# Designing a nanobody against a HicB-like antitoxin

The target is a HicB-like antitoxin domain-containing protein from a bacterial toxin-antitoxin system.

Target sequence: MRYTIIIEHGPENFSAYAPDFPGCVAAANTERETLALMKEALEMHIEDMRERGEPIPQPSEIREVEVAA

Starting nanobody (VHH): EVQLVESGGGLVQAGESLRLSCAASGSISNAYSAGWYRQPPGKQREGVAAIAPTDSTYYAESVKGRFAISKANAKNTVYLQMNSLRPEDTAVYYCKVLYPSGMYWGQGTQVTVSS

Residues are numbered sequentially along each chain, not by an antibody scheme. The site on the target combines helical residues (L37, E40, M44, H45, D48, M49, R52), strand residues (F14, S15, Y17, V25, A26, A27) and loop residues (N13, P22, G23, C24, E54, P55).

Every structure and outcome here comes from computer prediction, and none has been measured. Each design mutates the running best and is compared with it. At first that is the starting nanobody, which cannot be placed reliably on the target.

## Design 1: Y32->H + L98->S

What happens with histidine in CDR1 and a small, polar serine in CDR3?

Result: The design is predicted to bind more weakly and is dropped. Neither it nor its parent has a reliable placement, so contacts cannot explain the difference.

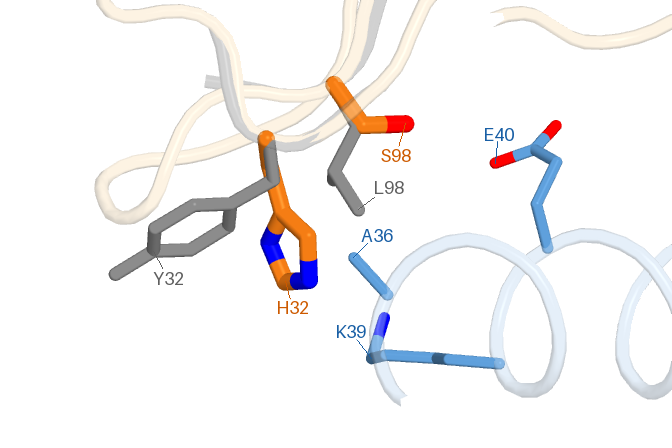
Y32->H + L98->S near target A36, K39 and E40, with the old binder laid onto the new pose, old side chains gray, new ones orange and target residues blue. These views use one predicted model apiece and draw its polar contacts as dashes; the discussion ignores those that don't recur across predictions.

## Design 2: L98->V

How does a shorter, still hydrophobic side chain fare in CDR3?

Result: Predicted affinity increases, and this becomes the running best. The nanobody now has a credible pose, with its V98 against target M44. Valine may suit the methionine by offering a nonpolar surface with less bulk than leucine.

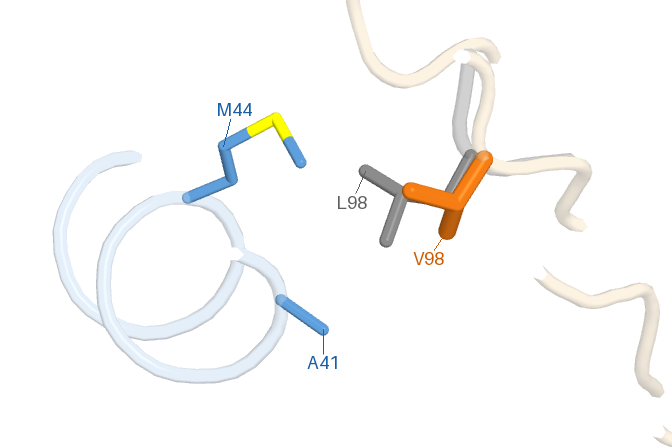
L98->V beside target A41 and M44.

## Design 3: Y58->A

What follows from cutting a CDR2 tyrosine down to a methyl group?

Result: The mutation is predicted to be severely damaging and is discarded. Binder Y58 hydrogen-bonds to target E8 and S15 and lies against E8, Y17 and V25. With alanine the pose becomes uncertain, suggesting that this position needs a large side chain.

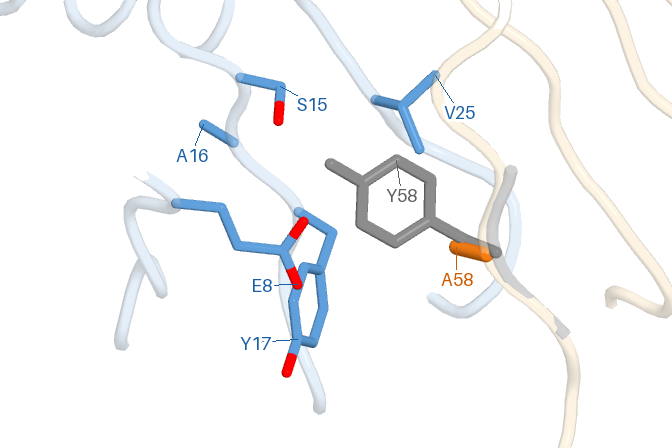
Y58->A near target E8, S15, Y17 and V25, with the variant laid onto the earlier pose.

## Design 4: Y32->L

What does an aliphatic side chain do in place of this CDR1 tyrosine?

Result: Leucine is predicted to be tolerated, with no clear gain, so the running best stands. Binder Y32 rests against target L37 and hydrogen-bonds to E40. Leucine keeps only the L37 contact, which implies that the hydrogen bond adds little.

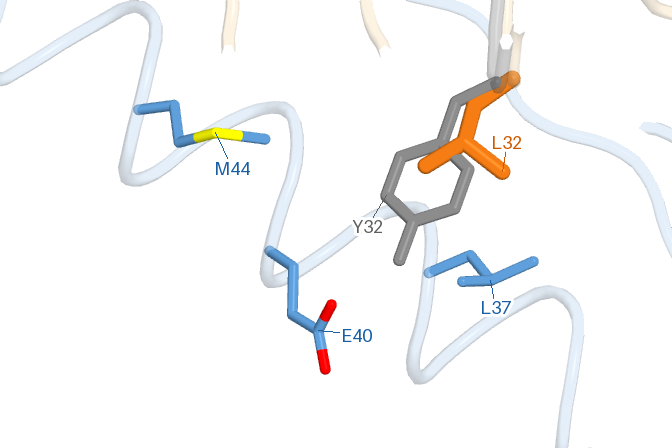
Y32->L beside target L37, E40 and M44.

## Design 5: Y58->W

How does a larger aromatic ring system fare in CDR2?

Result: This design is predicted to bind much more tightly and becomes the running best. Binder position 58 gives up its hydrogen bonds to target E8 and S15, keeps Y17 and V25, and adds P22 and G23. Covering this largely nonpolar patch with a broad indole ring seems to be worth more than the lost polar contacts.

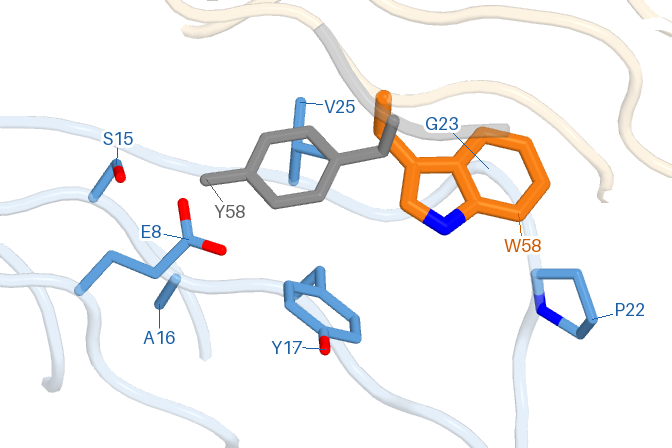
Y58->W among target E8, S15, Y17, P22, G23 and V25.

## Design 6: W58->F + G102->P

What comes of pairing phenylalanine in CDR2 with proline in CDR3?

Result: Predicted affinity decreases sharply, and neither mutation is kept. Binder F58 still meets target Y17 and V25 but loses P22 and G23. Proline at 102 only grazes target M44, as glycine does. Reduced coverage or a stiffer loop could be responsible, and this pair cannot separate the two.

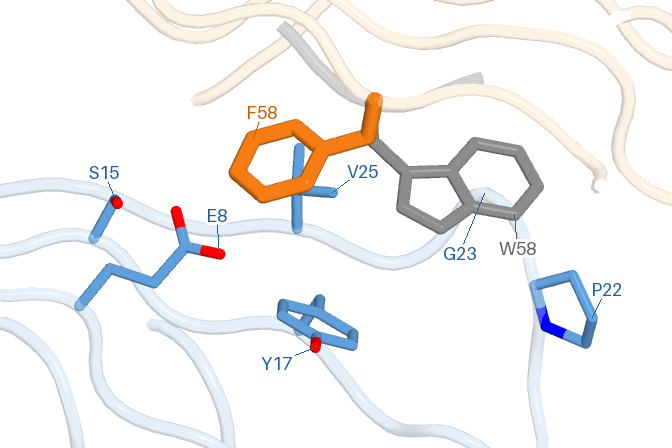
W58->F near target Y17, P22, G23 and V25.

## Design 7: K96->Y

What happens when an aromatic ring replaces the lysine at the base of CDR3?

Result: Tyrosine is expected to hurt greatly, so lysine stays. Binder K96 hydrogen-bonds to target H45, whereas the variant has no dependable pose. A rigid ring may fit poorly where a slender, flexible chain can reach its partner.

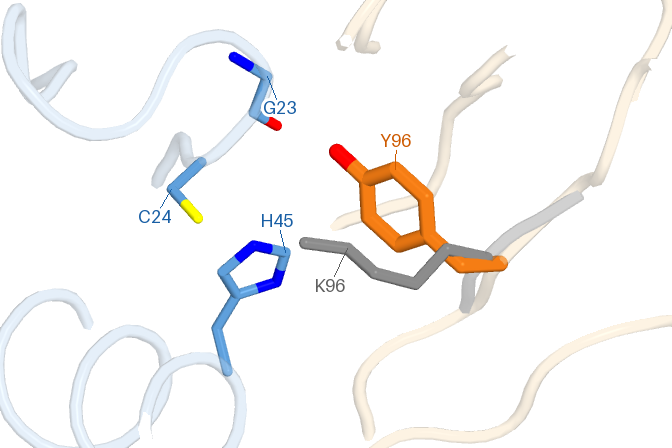
K96->Y near target G23, C24 and H45, with the variant laid onto the earlier pose.

## Design 8: V98->L

With W58 in place, what does returning to the original CDR3 leucine do?

Result: The design is predicted to bind more weakly, and valine stays. In the running best, binder V98 only brushes target A41 and M44. Leucine presses against both, and binder Y32 gains packing against target E40, but binder K96 and W105 lose their contacts with target H45. Extra bulk here appears to shift the interface at its neighbours' expense.

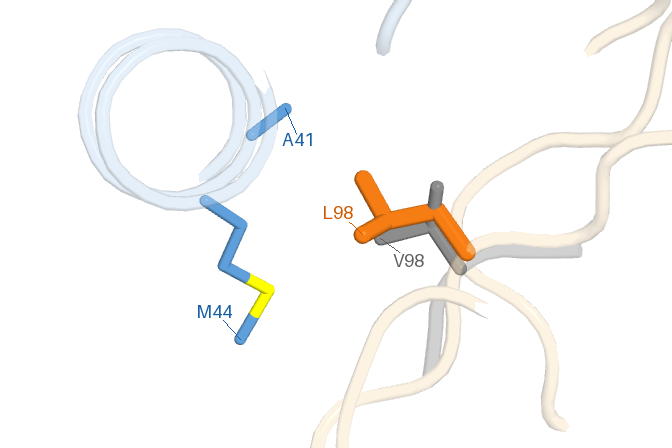
V98->L beside target A41 and M44.

## Design 9: S56->N + K96->H

How do asparagine in CDR2 and histidine in CDR3 fare together?

Result: The pair is predicted to be highly damaging and is set aside. In the running best, binder S56 hydrogen-bonds to target S15, and binder K96 to target H45. The variant cannot be placed reliably, and this design alone does not show which mutation matters.

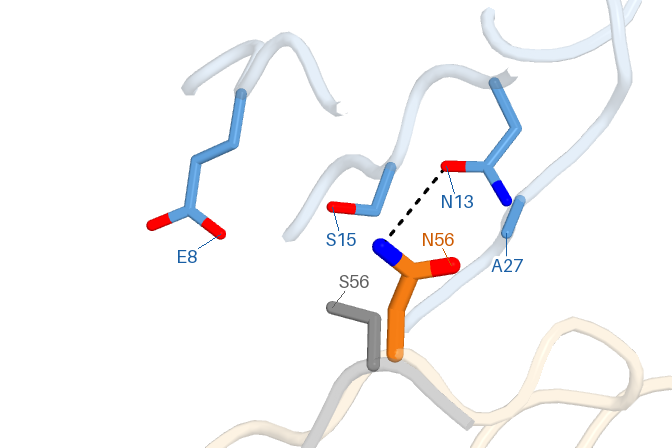
S56->N near target E8, N13, S15 and A27.

## Design 10: V98->T

What is the effect of a polar side chain shaped like valine?

Result: Predicted affinity decreases, so the running best is unchanged. Binder T98 sits against target M44, and binder Y32 gains a contact with it too. These contacts do not explain the decline, though a hydroxyl may be costly to bury beside methionine.

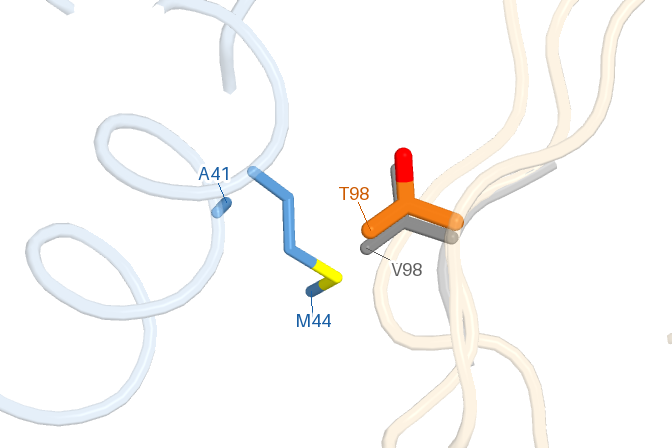
V98->T beside target A41 and M44.

## Design 11: Y32->F

What happens when the CDR1 tyrosine loses just its hydroxyl?

Result: Predicted affinity is essentially unchanged, and tyrosine stays. Binder F32 loses the hydrogen bond to target E40, keeps L37 and adds M44. As with leucine, nonpolar contact with L37 seems sufficient.

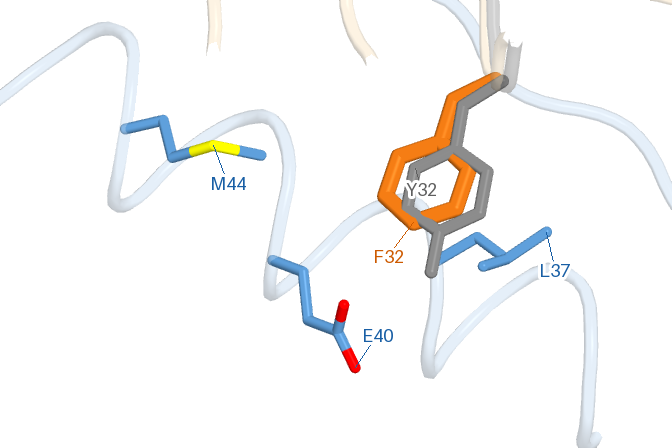
Y32->F beside target L37, E40 and M44.

## Design 12: S56->L

How does leucine fare in place of a CDR2 serine?

Result: The swap is predicted to be tolerated but brings no advantage, and it is not carried forward. Binder position 56 trades a hydrogen bond to target S15 for packing against the same residue. That bond therefore looks replaceable.

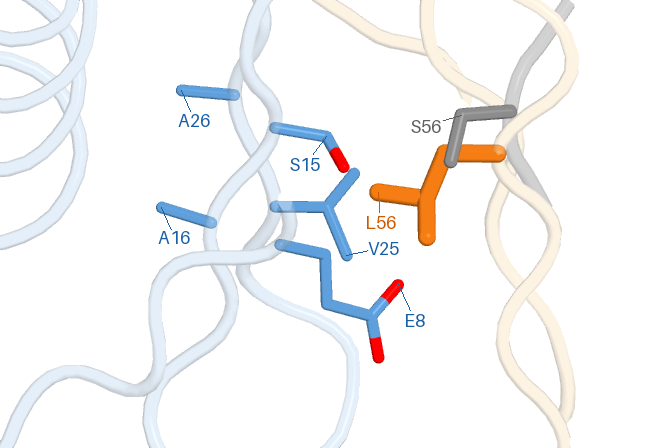
S56->L near target E8, S15, V25 and A26.

## Design 13: K96->H

What does this CDR3 histidine do on its own?

Result: The design is predicted to bind far more weakly and is dropped. Binder H96 makes only a glancing contact with target H45 in place of lysine's hydrogen bond. Binder Y37 also loses its hydrogen bond to the backbone of target G23. Histidine probably lacks the reach, and this mutation alone could account for design 9.

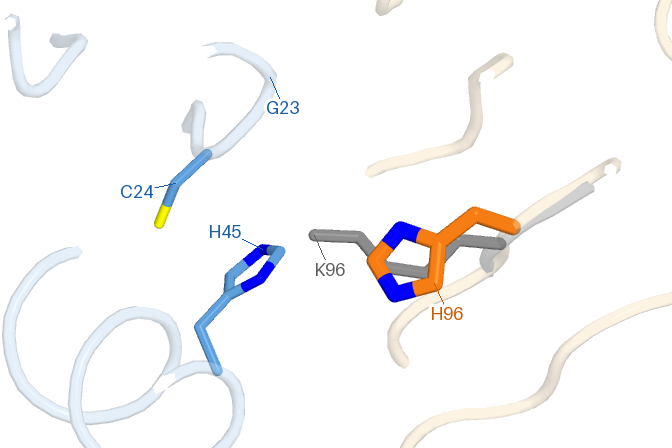
K96->H near target G23, C24 and H45.

## Design 14: A50->F

What follows from exchanging a CDR2 alanine for a phenyl-bearing side chain?

Result: Phenylalanine is expected to hurt badly, so alanine stays. Binder A50 nestles against target G23 and V25, and the variant has no trustworthy pose. The two surfaces probably approach too closely here to admit a ring.

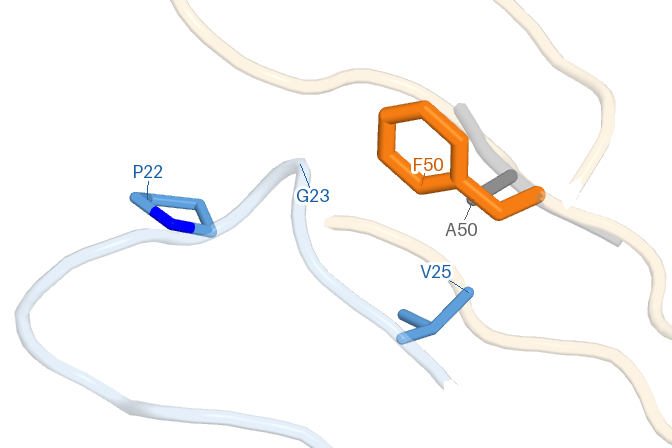
A50->F near target P22, G23 and V25.

## Design 15: A50->M + M103->R

What happens with methionine in CDR2 and arginine in CDR3?

Result: Predicted affinity decreases steeply, and both mutations are discarded. In the running best, binder A50 meets target G23 and V25, while binder M103 lies along target M44, H45 and D48. The variant's placement is uncertain. Crowding at 50, a charge at 103, or both could be the cause.

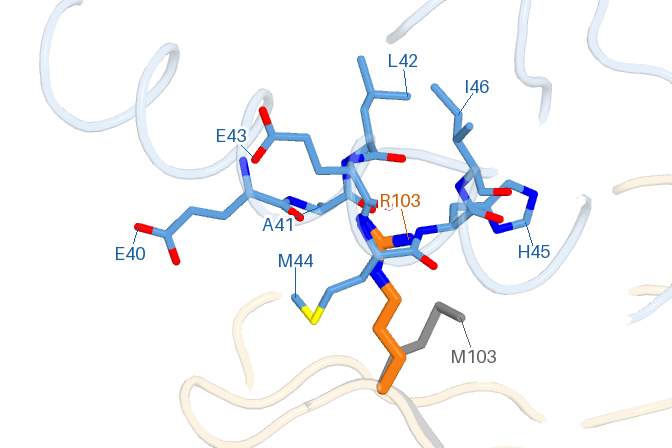
M103->R near target E40, A41, M44 and H45, with the variant laid onto the earlier pose.

## Design 16: T54->D + W58->Y

How does CDR2 fare with an aspartate and its original tyrosine?

Result: This design is predicted to bind much more weakly and is not kept. Binder D54 gains a hydrogen bond to target N13 but loses threonine's contact with A27. Binder Y58 touches target P22, G23 and V25 but misses Y17. Design 5 suggests that giving up tryptophan is costly in itself, leaving aspartate's effect unknown.

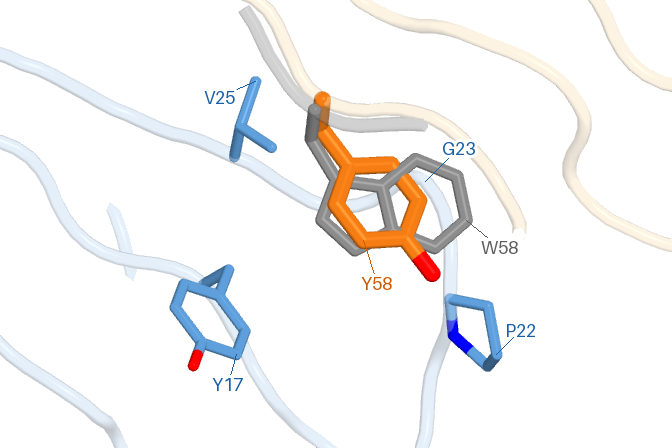
W58->Y near target Y17, P22, G23 and V25.

## Design 17: A50->G

What does removing the side chain at this CDR2 position do?

Result: Glycine is expected to hurt, and alanine stays again. Contact with target G23 and V25 becomes faint. Elsewhere, binder Y32 meets target E40, binder A52 meets target A26, and binder S33 hydrogen-bonds to the backbone of target V25, but these gains do not compensate. A methyl group seems to fill the space without crowding it.

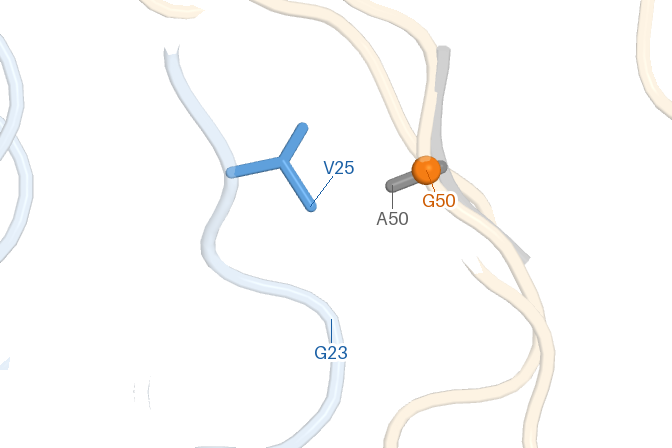
A50->G beside target G23 and V25.

## Design 18: P53->S + T54->N

What comes of placing serine and asparagine side by side in CDR2?

Result: Predicted affinity increases greatly, making this the running best. Binder S53 only skims target A27, as proline does. Binder N54 keeps threonine's contacts with target N13 and A27 and adds a hydrogen bond to N13, while binder A52 settles against target A26. The new bond, a more flexible loop, or both may help, since neither mutation is tested alone.

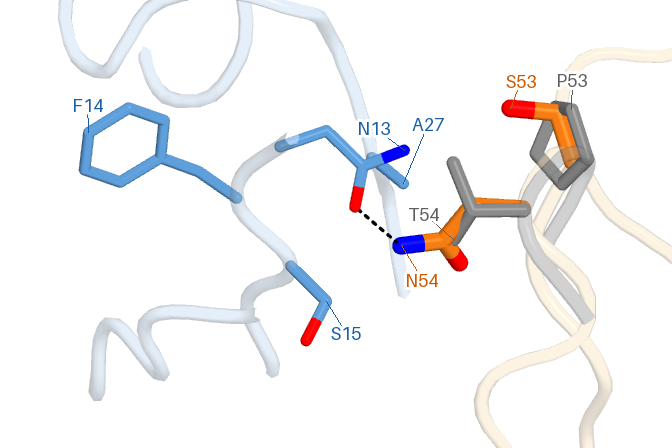
P53->S + T54->N near target N13, F14, S15 and A27.

## Design 19: G102->Y

How does tyrosine fare in place of a CDR3 glycine?

Result: The mutation is predicted to be very damaging and is dropped. Binder G102 lightly touches target M44, and with tyrosine the pose is no longer reliable. The loop may need glycine's small size or backbone freedom, which would also fit the proline variant in design 6.

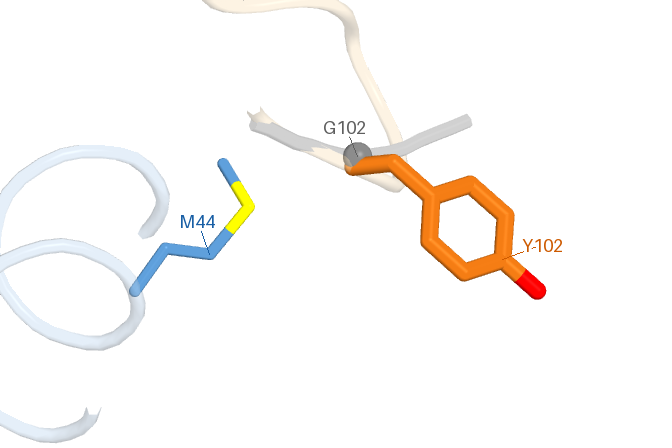
G102->Y near target M44, with the variant laid onto the earlier pose.

## The overall best design

Design 18 is the best overall, carrying P53->S + T54->N + Y58->W + L98->V. It has a confidently modelled interface and is predicted to bind far more tightly than the starting nanobody.

Final sequence: EVQLVESGGGLVQAGESLRLSCAASGSISNAYSAGWYRQPPGKQREGVAAIASNDSTWYAESVKGRFAISKANAKNTVYLQMNSLRPEDTAVYYCKVVYPSGMYWGQGTQVTVSS

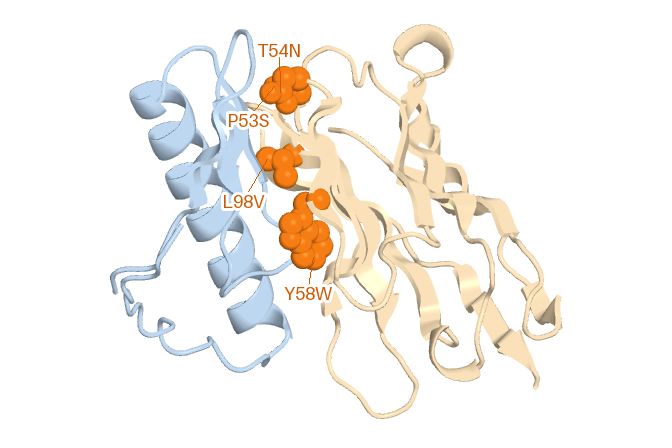
The whole final complex, with the target pale blue, the binder pale orange and side chains that differ from the start shown as orange spheres.

## What this target wants from a binder

On the target's strands and loops, the predictions favor close, mostly nonpolar coverage. Tryptophan at binder position 58 spans target Y17, P22, G23 and V25, and alanine at 50 fits against G23 and V25. Serine at 53 and asparagine at 54 are favored as a pair, with the asparagine hydrogen-bonding to target N13.

On the helical side, the predictions favor a compact, nonpolar valine at binder position 98, glycine at 102 and lysine at 96, although lysine's hydrogen bond to target H45 is not evident in the final model. Binder M103 lies along target M44, H45 and D48, but is never varied alone. Position 32 accepts tyrosine, phenylalanine or leucine against target L37, and position 56 accepts serine or leucine.

The nanobody's framework also contributes in the final model, though these residues are untested. Its Y37 hydrogen-bonds to the backbone of target G23, and its W105 rests against target H45 and hydrogen-bonds to D48. Its Q44 meets target P55, and its R45 forms salt bridges with target D48 and E54 despite lying near the like-charged R52.

The predictions disfavor shrinking binder position 58, placing tyrosine or histidine at 96, using leucine or threonine at 98, adding a ring at 50 or 102, and removing the methyl group at 50. Throughout, they appear to reward a side chain that fits its space more than one that simply adds contacts.